Interviewer: What surface of the target does this nanobody cover?

Designer: A mostly helical face of a DUF6884 domain-containing protein from Candidatus Methanofastidiosa, where hydrophobic side chains lie among polar and charged ones. Every structure and every effect on binding here is a model's prediction, not a measurement.

Interviewer: The target sequence is: MKVLLATACGAKKNKGKMPAIDLYKSSRIKAVYNRKNGADFAVLSAKYGLLYPDRIIKDYEQVLDSRGMHKLMPQVIEFIDKYELIVFFKGGSREEYRELIKQASEAINKPLILIGNRNQEDIGKIEELLLKCTKGDLEKIDEIAPSIETYNLP

The starting nanobody is: DVQLVESGGGSVQAGGSLRLSCAASGRTSSIETMAWFRQAPGKEREFVVAIPLDDGITSYADSVKGRFTISVDNAKDTVYLQMNSLKPEDTAVYYCAAIGPSSSRSKVYFYWGLGTQVTVSS

This is the structural model for those sequences.
Amino acid sequence: MKVLLATACGAKKNKGKMPAIDLYKSSRIKAVYNRKNGADFAVLSAKYGLLYPDRIIKDYEQVLDSRGMHKLMPQVIEFIDKYELIVFFKGGSREEYRELIKQASEAINKPLILIGNRNQEDIGKIEELLLKCTKGDLEKIDEIAPSIETYNLP
Amino acid sequence: DVQLVESGGGSVQAGGSLRLSCAASGRTSSIETMAWFRQAPGKEREFVVAIPLDDGITSYADSVKGRFTISVDNAKDTVYLQMNSLKPEDTAVYYCAAIGPSSSRSKVYFYWGLGTQVTVSS
């Protein structure tokens, strides 16, 4: 099963042009990335939408709101359409990011799993979750961690 | 509220062409992006193309790039999809969609048409 692991960008950024994985100072993003366990990984940027970790981008200052969400929606839908299942780590991120991914997944009925609460809770469960997901074993997925929410699962 | 009505669907032989239209009515000033999606029998709805009505970059799915072209009329209330070099895999119900910001900080408006059938015979 082709799975995408994603998480939201961070507010604090390094200056200049660099790979997306290196732009954000947030420890959360690298912690999630390091647990991708063979899944593809993307950062959900307020300016660019979903980005592979090696995509070169310049630093920016932009808050995600409904105007940004509607502009990014086609890019996010097109990106997730390439995958069979999306796993989004929502811990430590603003509601707008998880709502963007939720509305994008709903538009094409894409299976979506949200995991994580405040302060990186359940981040240690990501690898176990991804192991089941890549094998196509989606039964009782919500039992892996209490923060799990599921949408559009077969 | 926004209402979307598709037309121009039909049957065509592989290699042929069709042009779909989508007419928007109602509160059309709230629409900022128009899009086409499609759903083949037994499959989930998938992205085809989106066009921002302002300045912005039209986005095509890889499966249709170079074959499909989206356009919009001067009044920005009708969107067209020119489909060339059609393949049997393009057989689907094609849905027009409209996307715009909402007053809610964390939501956008999505409006959907009822769909028009495209059938491509080998």

How do they meet?

Designer: Numbering runs sequentially along each chain, not by an antibody scheme. The binder's CDR3 lies across the target helices bearing His70 and Glu99. Binder framework residues Phe37 and Phe47 cover target Ile77, and CDR1 reaches target His70.

Interviewer: The first design combines A50R and S106K. What happens?

Designer: The pair is predicted to be severely damaging. In the parent sequence, binder Ala50 in CDR2 rests against target Pro74, and binder Ser106 in CDR3 against target Glu95, Glu96 and Glu99. The variant cannot be placed reliably. Lysine would seem to suit those acids, and arginine may be too bulky beside the proline, but neither swap is tested alone.

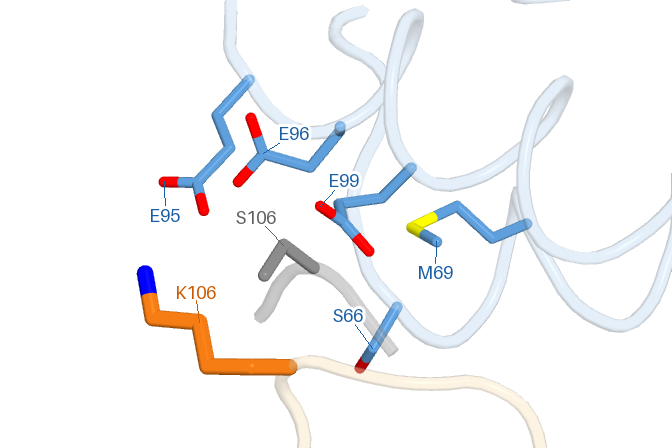
The S106K swap near target Glu95, Glu96 and Glu99, with the old side chain gray, the new one orange and target residues blue. In every panel, a dashed line is a polar contact in that particular model; the discussion ignores those that don't recur across predictions.

Interviewer: What about I57S, in CDR2?

Designer: Computed binding is essentially unchanged. Neither isoleucine nor serine keeps a steady hold on the target, which probably explains the indifference. The parent sequence stays.

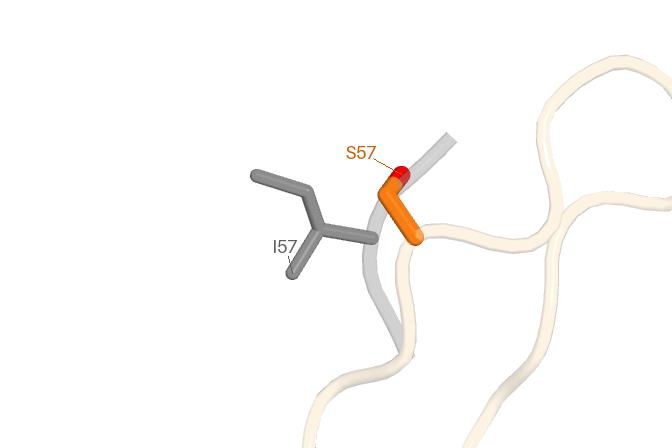
The I57S swap, with no target residue close enough to be drawn.

Interviewer: And P101I with R105H, both in CDR3?

Designer: Computed binding goes down sharply. Binder Pro101 sits against target Ser66 and His70. Binder Arg105 shares a backbone hydrogen bond with target Ser66 and a salt bridge with Glu96, though it also lies near the target's like-charged Arg94. With both replaced, no dependable binding mode emerges. Losing proline's rigidity or arginine's charge could be responsible, and neither swap is kept.

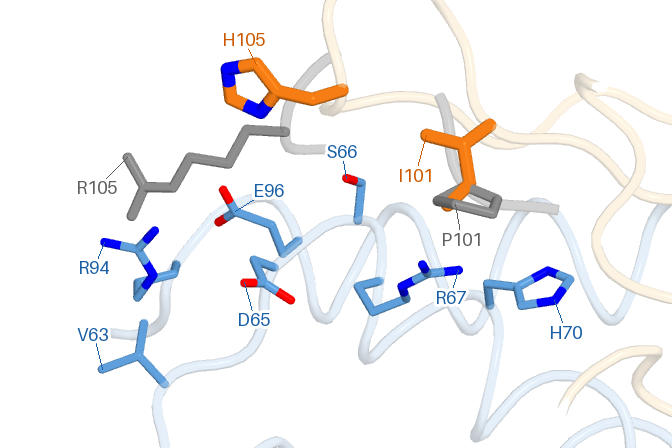
The P101I and R105H swaps near target Ser66, His70, Arg94 and Glu96.

Interviewer: How does P52I fare?

Designer: It is predicted to be advantageous. Binder Pro52 in CDR2 has no lasting target contact, whereas isoleucine leans against target Lys71, plausibly using the hydrocarbon part of the lysine. Binder Thr33 also gains a hydrogen bond to target His70. This design becomes the parent sequence.

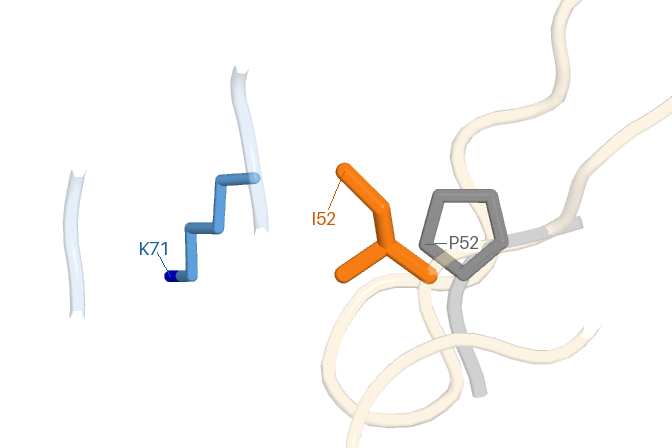
The P52I swap beside target Lys71.

Interviewer: What does E32L do in CDR1?

Designer: The predicted effect is strongly positive, and the swap is carried forward. Binder Glu32 touches target His70 and hydrogen-bonds to it, while leucine keeps only the nonpolar contact. Elsewhere, binder Lys107 settles against target Glu99, and binder Pro101 leaves target Ser66, Arg67 and His70. One reading is that removing the acid helps, because its hydrogen bond may not repay the cost of stripping water from a charge.

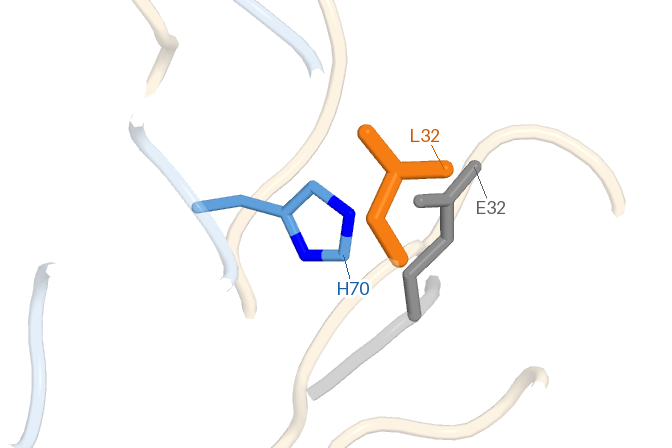
The E32L swap beside target His70.

Interviewer: And R105G on that parent sequence?

Designer: It is computed to be unfavorable, so arginine stays. By now binder Arg105 holds the target only through its backbone bond to Ser66, and glycine loses that. Binder Lys107 picks up target Ser66 and Glu96 but nears Arg94, while binder Thr33 loses its bond to the target His70 backbone and binder Ile99 leaves target Met73. The cost may come from this wider rearrangement.

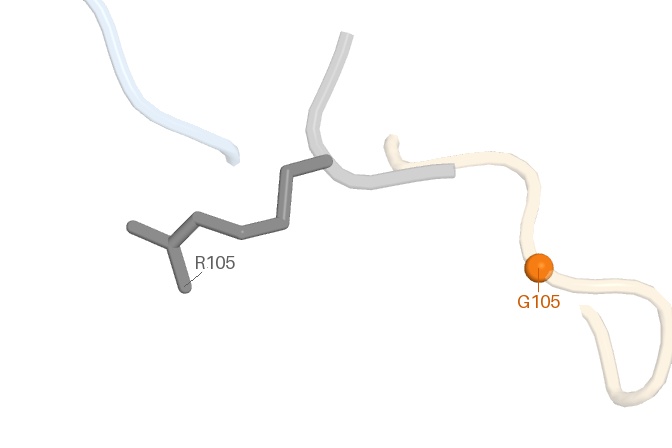
The R105G swap, with the old binder laid onto the new pose and no target residue near enough to be drawn.

Interviewer: Next, L32N together with V108N?

Designer: Computed binding falls steeply, and both are dropped. Binder Asn32 still touches target His70. In CDR3, binder Val108 lies against target Ser66, whereas asparagine sits among Met69, His70, Met73 and Gln103, keeping the backbone bond to Gln103. Binder Phe47 also leaves target Pro74. A polar amide may be poorly suited to a place between methionines, but the blame cannot be assigned to either swap.

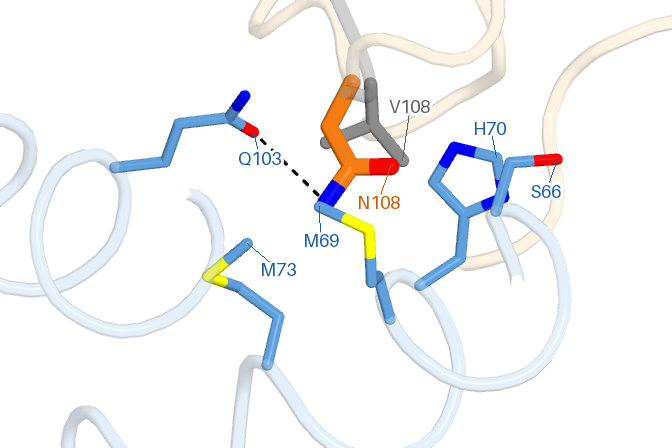
The V108N swap among target Ser66, Met69, His70, Met73 and Gln103.

Interviewer: What about reversing a charge with R105E?

Designer: It is predicted to be tolerated, with no real gain, so the parent sequence stands. Glutamate keeps the main-chain bond to target Ser66 and adds further backbone hydrogen bonding there. That suggests the sign of the charge matters little at this point in the loop.

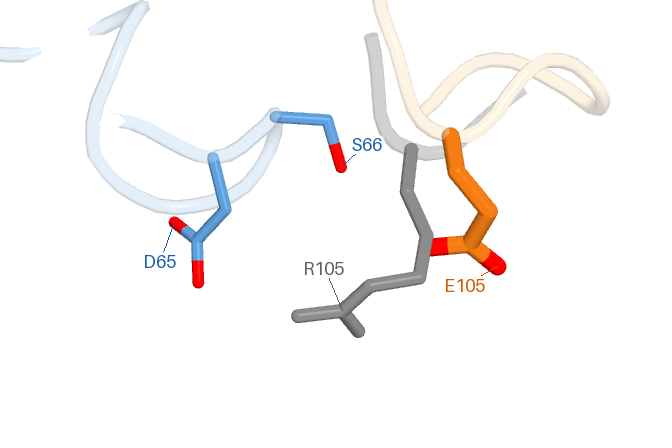
The R105E swap near target Asp65 and Ser66.

Interviewer: And I99K with Y109R, in CDR3?

Designer: The predicted effect is strongly negative. Binder Ile99 nestles against target His70 and Met73, while binder Tyr109 has no consistent target contact. The variant finds no trustworthy placement and is set aside. Burying a lysine where isoleucine sits could be costly, although losing the tyrosine might also disturb the loop.

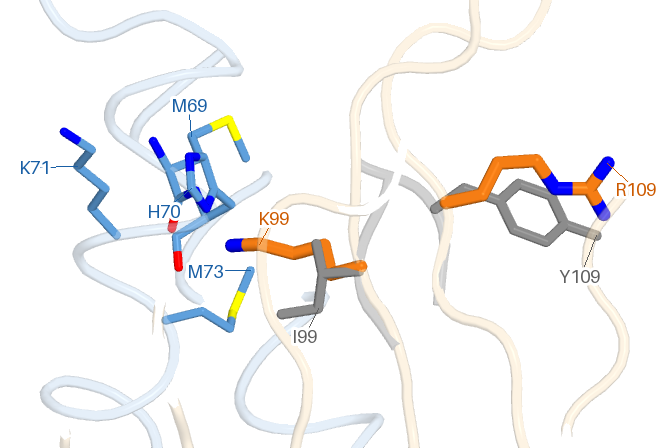
The I99K and Y109R swaps, laid onto the earlier design's pose, with target Met69, His70, Lys71 and Met73.

Interviewer: How about D54S, in CDR2?

Designer: That is computed to be highly unfavorable. Binder Asp54 forms a salt bridge with target Lys71, and serine has no stable contact at all. Binder Val108 and Phe110 gain some hydrophobic contact, but binder Thr33 loses a bond to target His70, and binder Phe47 slips off target Pro74. The charge pair probably anchors this side of the interface, and the aspartate stays.

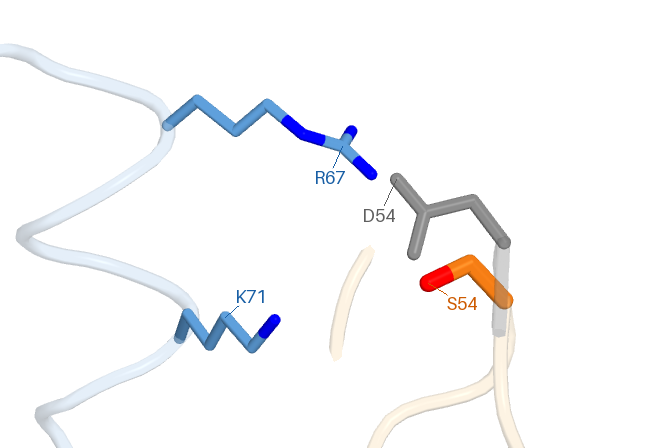
The D54S swap near target Arg67 and Lys71.

Interviewer: What comes of F110V?

Designer: Computed binding goes down a long way. Binder Phe110, late in CDR3, spans target Met73 and Ala107, on neighboring helices. With valine, the model cannot settle on a complex. Valine is hydrophobic too, so the likely shortfall is the ring's reach and area. Phenylalanine remains.

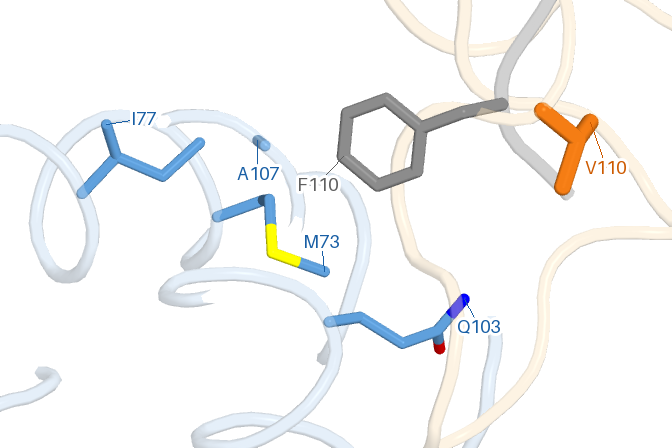
The F110V swap, laid onto the earlier design's pose, with target Met73, Ile77, Gln103 and Ala107.

Interviewer: And L32G combined with R105G?

Designer: Computed binding goes up, and this becomes the parent sequence. Binder Gly32 only grazes target His70, where leucine rests against it, and binder Gly105 keeps the backbone bond to target Ser66. Binder Pro101 returns to target Ser66, Arg67 and His70. Since R105G alone is predicted to be damaging, the gain seems to depend on Gly32, by itself or in partnership. Perhaps the vacated space lets CDR3 settle against the helix.

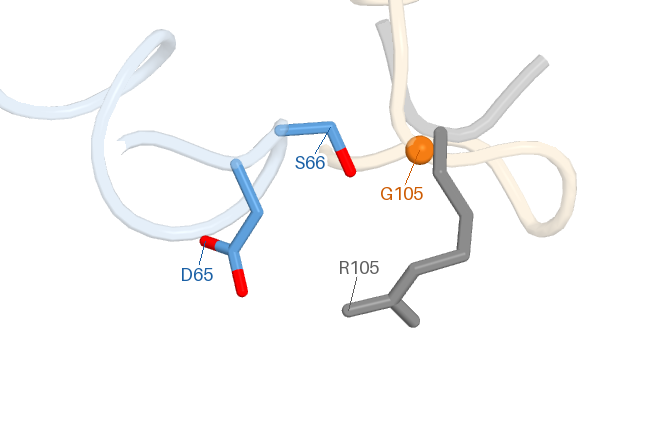
The R105G swap near target Asp65 and Ser66.

Interviewer: What does S102T change?

Designer: The predicted effect is neutral. This CDR3 residue makes a backbone hydrogen bond to target Ser66 as either serine or threonine, so the extra methyl group seems to offer nothing. Serine is retained.

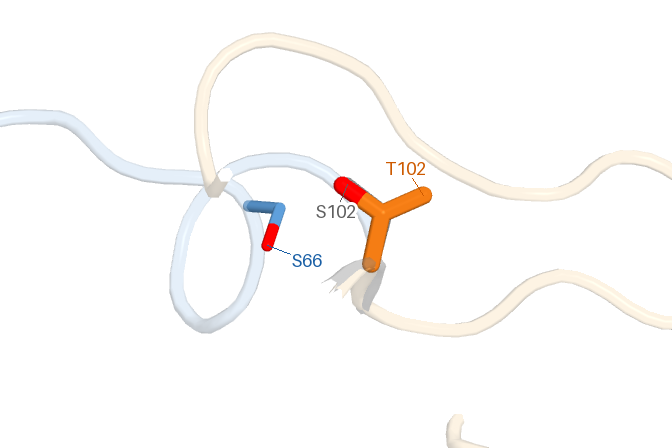
The S102T swap beside target Ser66.

Interviewer: And G105D?

Designer: It is predicted to be tolerated, though it is not adopted. Aspartate gives up glycine's backbone bond to target Ser66 and finds no steady replacement. That bond appears dispensable in this parent sequence.

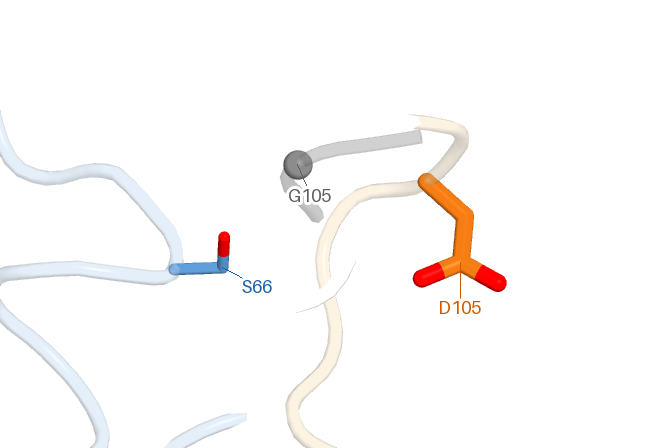
The G105D swap near target Ser66.

Interviewer: What about G105S?

Designer: Computed binding stays about level, and glycine remains. Serine merely brushes target Ser66 in place of the backbone bond. This again suggests that the earlier penalty for R105G reflects its setting more than the loss of that bond.

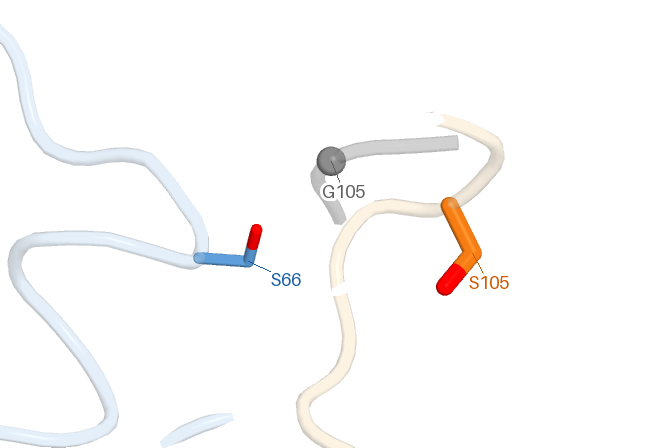
The G105S swap with target Ser66.

Interviewer: How do I52L and P101Y do together?

Designer: They are computed to be very unfavorable, and neither is kept. Binder Leu52 still meets target Lys71, but binder Tyr101 holds only target His70, losing proline's contacts with Ser66 and Arg67. The whole binder shifts: its Asp55 pairs with target Arg67 and its Ile57 reaches Lys71, while its Thr33 loses its hydrogen bonds to His70. The bulky tyrosine is a plausible cause, but no design isolates it.

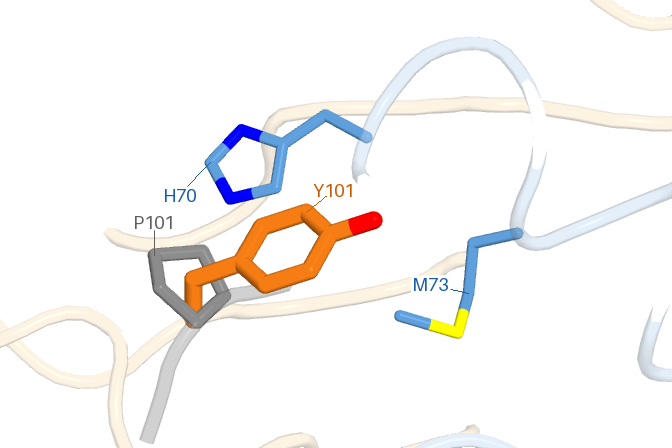
The P101Y swap near target His70 and Met73, with the old binder laid onto the new pose.

Interviewer: And I52R?

Designer: It is predicted to be badly damaging. Binder Ile52 lies against target Lys71, and the arginine variant has no convincing bound arrangement. A long, positive side chain probably crowds and repels that lysine. Isoleucine stays.

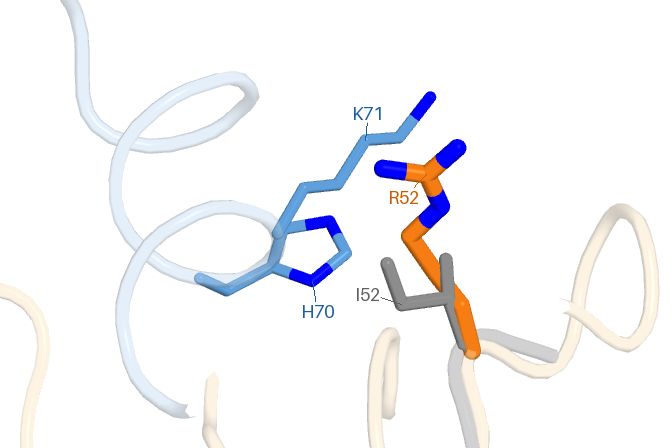
The I52R swap, laid onto the earlier design's pose, with target His70 and Lys71.

Interviewer: Which design comes out best overall?

Designer: The one carrying E32G, P52I and R105G relative to the start. Its predicted binding is far better than the starting nanobody's, and its interface is modelled with confidence.

Its sequence is: DVQLVESGGGSVQAGGSLRLSCAASGRTSSIGTMAWFRQAPGKEREFVVAIILDDGITSYADSVKGRFTISVDNAKDTVYLQMNSLKPEDTAVYYCAAIGPSSSGSKVYFYWGLGTQVTVSS

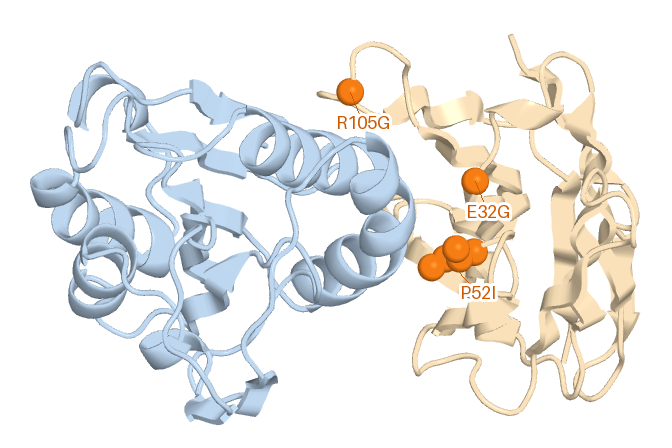
The whole final complex, with the target pale blue, the binder pale orange and the side chains that differ from the start as orange spheres.

Interviewer: So what does this target want from a binder?

Designer: Around target Lys71, the predictions favor a hydrophobic side chain at binder position 52 and an acid at 54. Over target Met73 and Ala107, they favor a large aromatic, binder Phe110. Single swaps support each of these. Beside target His70, they prefer leucine to glutamate at binder position 32, and glycine does better still when paired with Gly105.

The favored design also keeps binder Thr33 hydrogen-bonded to target His70, and framework Phe37, Phe47 and Trp112 over the target patch around Ile77 and Ala107, though these are never varied. Binder Ala50, Ile99, Pro101 and Val108 seem best left nonpolar and near their present size, on the weaker evidence of paired swaps. Binder positions 57 and 102 show some freedom, as does 105, depending on its setting.

The predictions argue against a positive charge facing target Lys71, removing that lysine's acidic partner, or shrinking binder Phe110. More tentatively, they disfavor charged or polar side chains against target Met69 and Met73.